The target is a Brix domain-containing protein from Candidatus Verstraetearchaeota.

Target sequence, possibly a single domain of the protein: MYVLLTTSLRPNPRIRNFCKDLVSTSLIFYYHTRGKMNILSLFSYASSIKANRVWIVYSRHGNPGMINFFNLDRNEKIGAIFIKGVTLKRELSNVYSKSTKNNSIKLFLEDEKLKGLYELIKLAISSEEIFSSENITRIEISKNKEGLAEIKFIDDKTNLLCGPKVIVKGYIKEDKVEFFN

Starting nanobody (VHH), numbered sequentially along the chain: QVQLVESGGGLVQAGGSLRLSCAASGRTFSSYDVGWFRQAPGKEREIVGAIDSGGGNTYYADSVRGRVTISRDYAQNTVYLQMNSLKPEDTAVYYCAADPGEDQDEYQYILMYLYWGQGTQVTVSS

Backbone model:
Amino acid sequence: MYVLLTTSLRPNPRIRNFCKDLVSTSLIFYYHTRGKMNILSLFSYASSIKANRVWIVYSRHGNPGMINFFNLDRNEKIGAIFIKGVTLKRELSNVYSKSTKNNSIKLFLEDEKLKGLYELIKLAISSEEIFSSENITRIEISKNKEGLAEIKFIDDKTNLLCGPKVIVKGYIKEDKVEFFN
Amino acid sequence: QVQLVESGGGLVQAGGSLRLSCAASGRTFSSYDVGWFRQAPGKEREIVGAIDSGGGNTYYADSVRGRVTISRDYAQNTVYLQMNSLKPEDTAVYYCAADPGEDQDEYQYILMYLYWGQGTQVTVSS
């Protein structure tokens, strides 16, 4: 099952580049240009390509500011993350510059205080983990020096970053709203 | 967490008016998109209208346009749905919904809403 990744209406280049970096982390992500599609058309398209999740990236002041997560199997919103900032692949050192062909994702939680965010991301992906010792993208969720959450995408084979770094200042899901220090 | 409570429902004669209220508890409502939805027996839940978090933009479904007005009272942390010229086909359970969204162009869609109230019955007799 795939995650359809797209933008709000009228994205700027930095938003599109962020989405391309996310897609480059794993084959489970499928990017589609939003164009003029309204939400109903978008969800219909996502279903036609066998996606069971939709991620919509929104801008704030020209940068990625929020991602909404949707569950197509239940036709409902899962939640959202609020983004303080991103570092694109081209802005990182020691990065796997090409798109990975990884088809499996493993989530890692490095700070128990981020358990709520970890659970949100787990729901947002919903891929049945296919056991594999190869072709794995690790998603690592940890605190940064400022006390905010940091999400990193790492190619397990090379141990290089393979996607953007995302600094998360808060999240929402059905029963919880939290903003970090 | 946000808890939404609708009130103001009831029985009204065709051609009459009703004002529904949606109050939030536990959290300030002012930064949320708010939508009013309704569900008649045997039908899917549908939008009536919505107001964005900034309060400057509203959306109304064609079936109610010109007959309803959504307004927001920031001091009372409440959103109102004023309904006029009510018709028997307006009979439904009315739900308030809210979402802590960015200024999205998409607050009119049911899928965008995370929080929901319990609903209030509106019955319009002929």

All structures and binding outcomes described here are computed predictions, not measurements.

Relative to the starting nanobody, the first template, p.Asp99Asn + p.Pro100Asn greatly weakens the predicted association with the target. In the template's CDR3 loop, Asp99 forms a salt bridge with target Lys77, and Pro100 rests against target Ile172. The variant cannot be placed reliably on the target. Losing either the charge or the rigid nonpolar ring could be responsible, and neither substitution is kept.

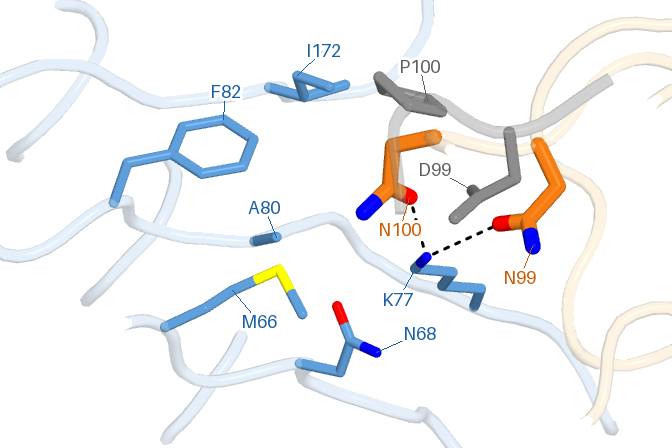
The p.Asp99Asn + p.Pro100Asn sites, with old side chains in gray, new ones in orange, and target residues, including Lys77, Phe82 and Ile172, in blue. In every panel, a dashed line is a polar contact in that particular model; only those that persist from model to model count as bonds in the text.

The combination p.Asp99Tyr + p.Gln104Tyr + p.Leu111Asp is predicted to weaken binding. Tyr99 loses target Lys77, and position 111 leaves target Phe43 and Asn75 for Ile39 and Tyr58 as the binder shifts. Tyr104 gains contacts around target Gly65, but binder Glu106 loses its salt bridge with target Arg34. The new interactions apparently fail to compensate, and the template stands.

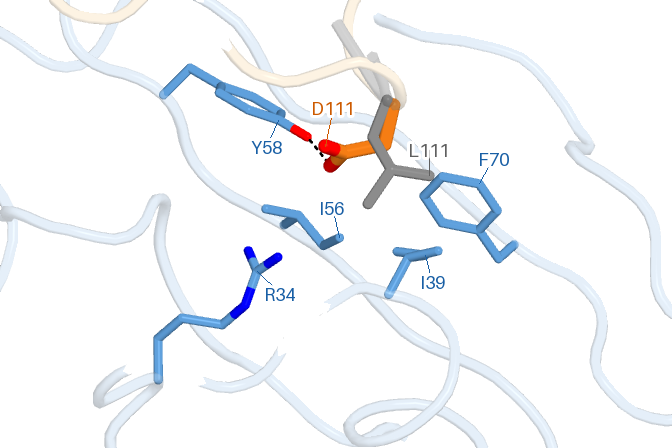
The p.Leu111Asp site near target Ile39, Tyr58 and Phe70, with the old binder superposed on the new pose.

Scoring p.Ser31Glu + p.Pro100Phe suggests better binding to the target. Position 31, in CDR1, has no stable contact before or after. Position 100 trades target Ile172 for Phe82, while binder Gln104 gains contact with target Ser8 and a hydrogen bond to the Leu9 backbone. Packing between the two aromatic rings plausibly helps, although neither substitution is tested alone. This design becomes the template.

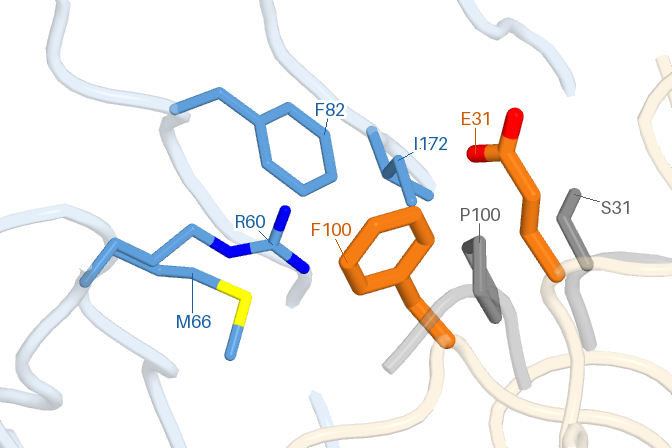
The p.Ser31Glu + p.Pro100Phe sites with target Arg60, Met66, Phe82 and Ile172.

In the p.Glu102Ala variant, predicted recognition of the target is better. Glu102 lies against target Tyr58 and Met66 and hydrogen bonds to Asn68, whereas alanine keeps only the Tyr58 contact. Binder Phe100 also reaches target Phe179, and binder Gln104 loses its hydrogen bond. A methyl group may suit this site because it avoids the cost of stripping water from a carboxylate. The substitution is carried forward.

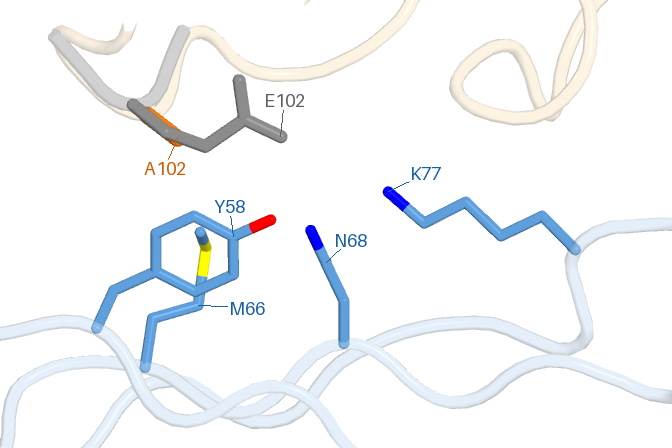
The p.Glu102Ala site with target Tyr58, Met66, Asn68 and Lys77.

The substitution p.Tyr109Asp appears highly detrimental to modelled binding. Tyr109 covers target Asn38, Ile39 and Leu40, and no dependable bound arrangement emerges with aspartate. A short, charged side chain is probably a poor replacement for a ring on this largely nonpolar patch. Tyr109 stays.

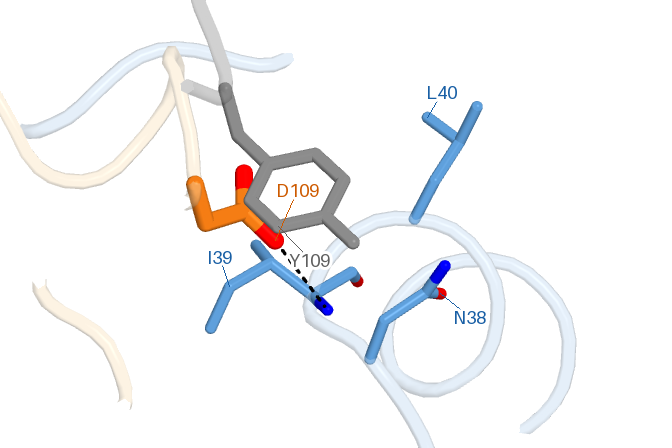
The p.Tyr109Asp site with target Asn38, Ile39 and Leu40.

With p.Asp103Glu + p.Leu114Asp in place, predicted binding falls sharply. Asp103 has no persistent partner in the template, but Leu114 nestles among target Lys77, Ile172, Lys173 and Glu174. The variant's placement is too uncertain to assign contacts. Loss of the leucine's packing is the likelier cause, though this pair cannot establish it, and both substitutions are dropped.

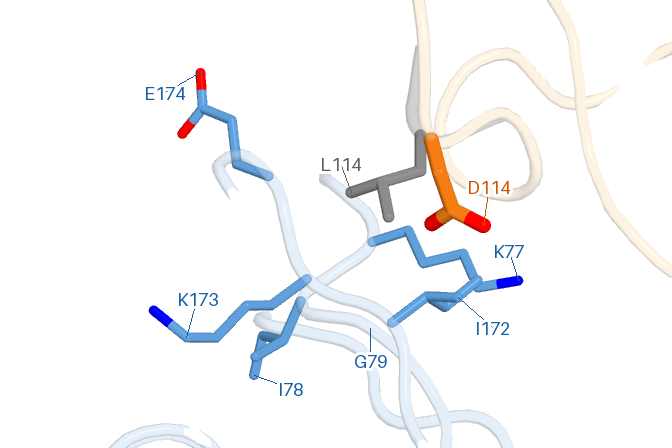
The p.Leu114Asp site near target Lys77, Ile172, Lys173 and Glu174, with the variant superposed on the template's pose.

Relative to the template, p.Asp103Glu + p.Ile110Arg leaves the predicted association essentially unaltered. Neither acid at position 103 engages the target steadily, nor does Ile110, and Arg110 only grazes target Asn75. Both positions seem to tolerate these changes because they contribute little to the interface, which also points to Asp114 as the previous design's liability. The template is unchanged.

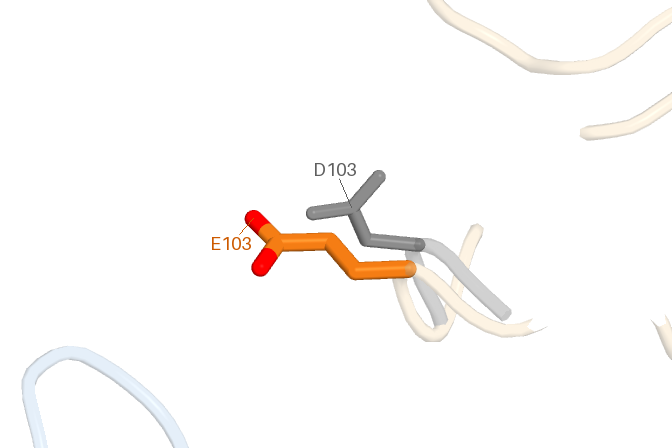
The p.Asp103Glu site, with no target residue near enough to be drawn.

The pair p.Leu111Ile + p.Leu114Asp is expected to weaken binding severely. Ile111 keeps target Phe43 and exchanges Asn75 for Phe70 and Glu76. Asp114 forms a salt bridge with target Lys77 but gives up the leucine's contacts with Ile172, Lys173 and Glu174. The binder shifts, separating its Asp99 from target Lys77 and its Ala102 from target Tyr58. The new salt bridge thus seems merely to replace an existing one at the expense of packing. Neither substitution is retained.

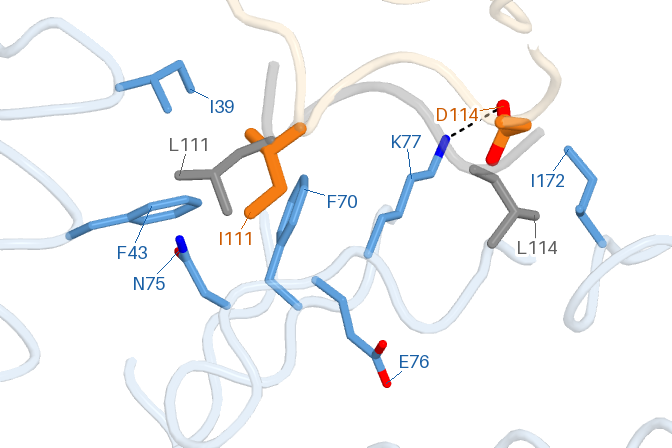
The p.Leu111Ile + p.Leu114Asp sites with target Phe43, Phe70, Lys77 and Ile172.

Scoring p.Asp99Gln + p.Gln104Trp suggests much poorer binding. Neutral Gln99 only brushes target Lys77, where aspartate forms a salt bridge. Trp104 finds no lasting contact, whereas glutamine lies against target Ser8 and Tyr58, and binder Leu114 also loses target Lys173. Every design lacking Asp99 has so far fared worse, suggesting that its charge matters, but each carries other substitutions. The template stands.

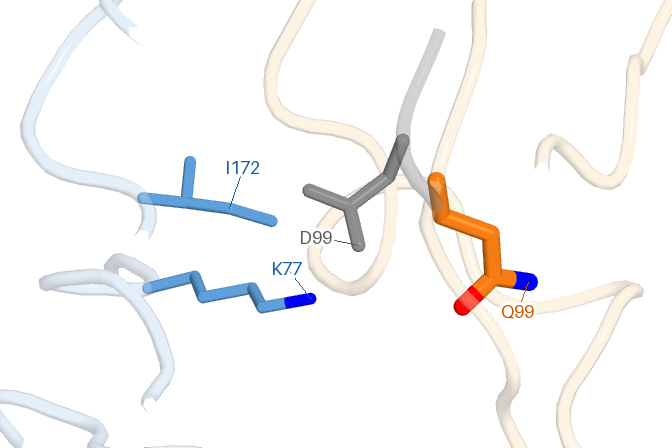
The p.Asp99Gln site with target Lys77 and Ile172.

In the p.Asp103Glu + p.Gln108Pro + p.Leu111Ile variant, computed recognition of the target is far poorer. Glu103 gains hydrogen bonds to target Ser8 and Ser59, and Ile111 adds target Phe70 and Glu76. However, packing is lost between binder Asp99 and target Lys77, and between binder Leu114 and target Lys173. Position 108 has no stable contact in either form, but proline restricts the backbone and may distort CDR3. The design is set aside.

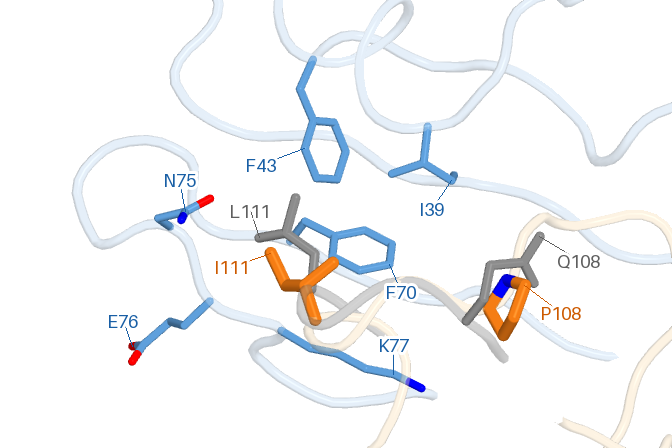
The p.Gln108Pro + p.Leu111Ile sites with target Phe43, Phe70, Asn75 and Glu76.

The combination p.Tyr32Leu + p.Ile110Arg + p.Leu111Ile appears beneficial to predicted binding. Position 32 gives up a marginal contact with target Val177, Arg110 skims target Asn75, and binder Tyr109 loses target Asn38. Ile111 keeps the leucine's contacts with target Phe43 and Asn75 and adds Phe70 and Glu76. Its branching closer to the backbone may fit this aromatic patch better, but it also occurs in two much poorer designs and is never tested alone. All three substitutions enter the template.

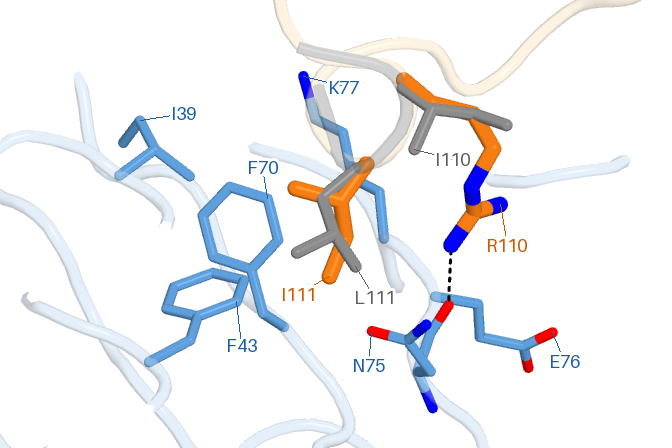
The p.Ile110Arg + p.Leu111Ile sites with target Phe43, Phe70, Asn75 and Glu76.

With p.Asp103Arg + p.Leu114Gly in place, modelled binding drops steeply. Arg103 lies against target Ser8 and Tyr58, where aspartate only brushes Leu9. Glycine, lacking a side chain, keeps none of Leu114's contacts, and neighbouring Tyr115 trades its hydrogen bond to the backbone of target Lys173 for contact with Asp175. This suggests that position 114 needs bulk, beyond simply avoiding a negative charge. The template is kept.

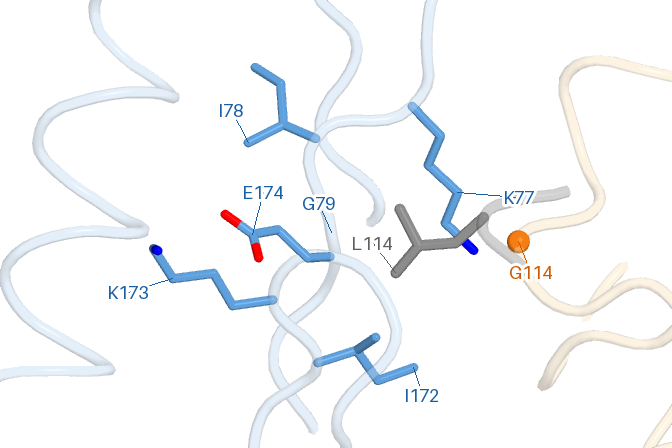
The p.Leu114Gly site with target Lys77, Ile172, Lys173 and Glu174.

Relative to the current template, p.Asp103Glu + p.Leu114Asp again greatly weakens the predicted association. Asp103 has only its slight contact with target Leu9 to lose, while Leu114 spans target Lys77 and Ile172 to Glu174. As before, no reliable complex emerges. The substitutions adopted since evidently do not rescue this pair, and it is discarded.

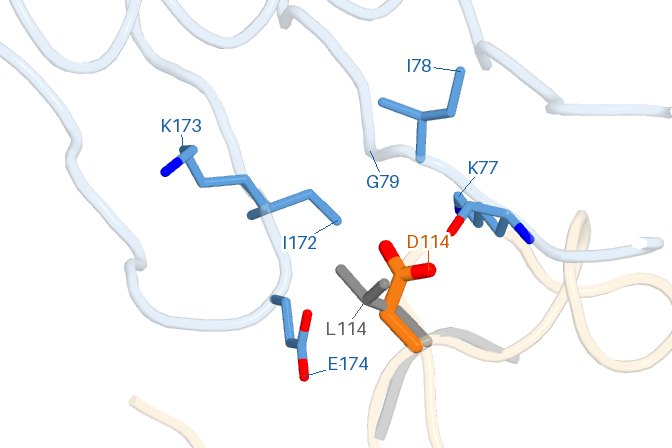
The p.Leu114Asp site near target Lys77, Ile172, Lys173 and Glu174, with the variant overlaid on the current template's pose.

The pair p.Arg110Asn + p.Leu114Gln is predicted to weaken binding substantially. Asn110 loses arginine's light touch on target Asn75. Gln114 keeps target Lys77 and hydrogen bonds to the Glu174 backbone, but no longer packs against Ile172 or Lys173. Binder Tyr115 again loses its hydrogen bond, and added packing on target Leu9, Asn38 and Asp175 apparently cannot compensate. A polar side chain of similar size therefore seems unable to stand in for leucine. The template is unchanged.

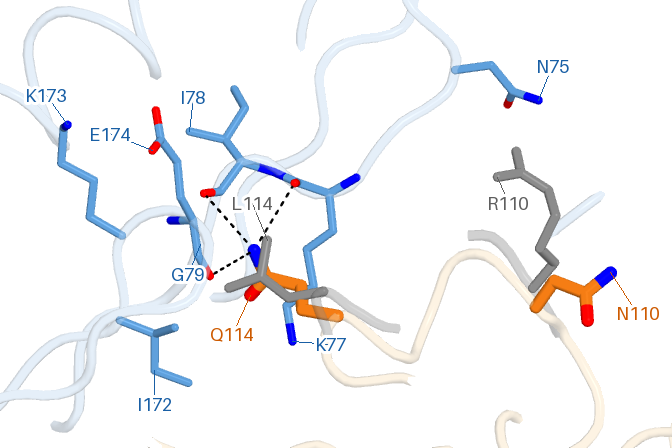
The p.Arg110Asn + p.Leu114Gln sites with target Asn75, Lys77, Ile172, Lys173 and Glu174.

Scoring p.Tyr109Asn suggests far poorer binding to the target. Asparagine retains target Ile39 but loses Leu40. Elsewhere, binder Glu106 stops packing against target Tyr58, and binder Leu114 and Tyr115 lose target Lys173, though contacts form with target Leu9 and Asp175. Since asparagine and aspartate are each harmful alone, the missing aromatic ring is a likelier explanation than charge. Tyr109 is retained.

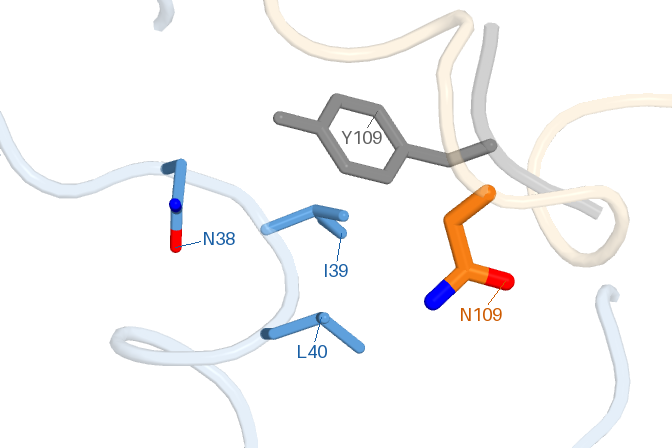
The p.Tyr109Asn site with target Asn38, Ile39 and Leu40.

The best design overall carries p.Ser31Glu + p.Tyr32Leu + p.Pro100Phe + p.Glu102Ala + p.Ile110Arg + p.Leu111Ile. It is predicted to bind far better than the starting nanobody, and its interface is modelled with confidence.

Final sequence: QVQLVESGGGLVQAGGSLRLSCAASGRTFSELDVGWFRQAPGKEREIVGAIDSGGGNTYYADSVRGRVTISRDYAQNTVYLQMNSLKPEDTAVYYCAADFGADQDEYQYRIMYLYWGQGTQVTVSS

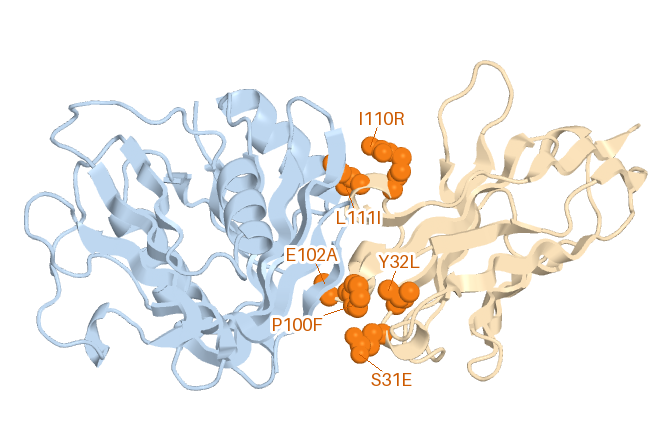
The whole final complex, with the target in pale blue, the binder in pale orange and the side chains that differ from the start as orange spheres.

Against this target, the predictions favor a CDR3 that combines nonpolar packing with well-placed acids. Aromatic rings suit position 100, against target Phe82, Ile172 and Val177, and position 109, against target Ile39 and Leu40. Nonpolar Ile111 and Met112 together cover target Ile39, Phe43 and Phe70, leucine suits position 114 between target Lys77 and Ile172, and small Ala102 is preferred to glutamate beside target Tyr58. Binder Asp99 and Glu106 pair with target Lys77 and Arg34, respectively, and binder Tyr115 hydrogen bonds to the backbone of target Lys173. Only positions 102 and 109 are tested singly, and the roles of 106, 112 and 115 rest on modelled contacts alone. The predictions argue against small polar residues at 109, aspartate, glutamine or glycine at 114, and removal of the charge at 99, and more tentatively against proline at 108 or aspartate at 111. They favor preserving this packing over trading it for new hydrogen bonds or salt bridges.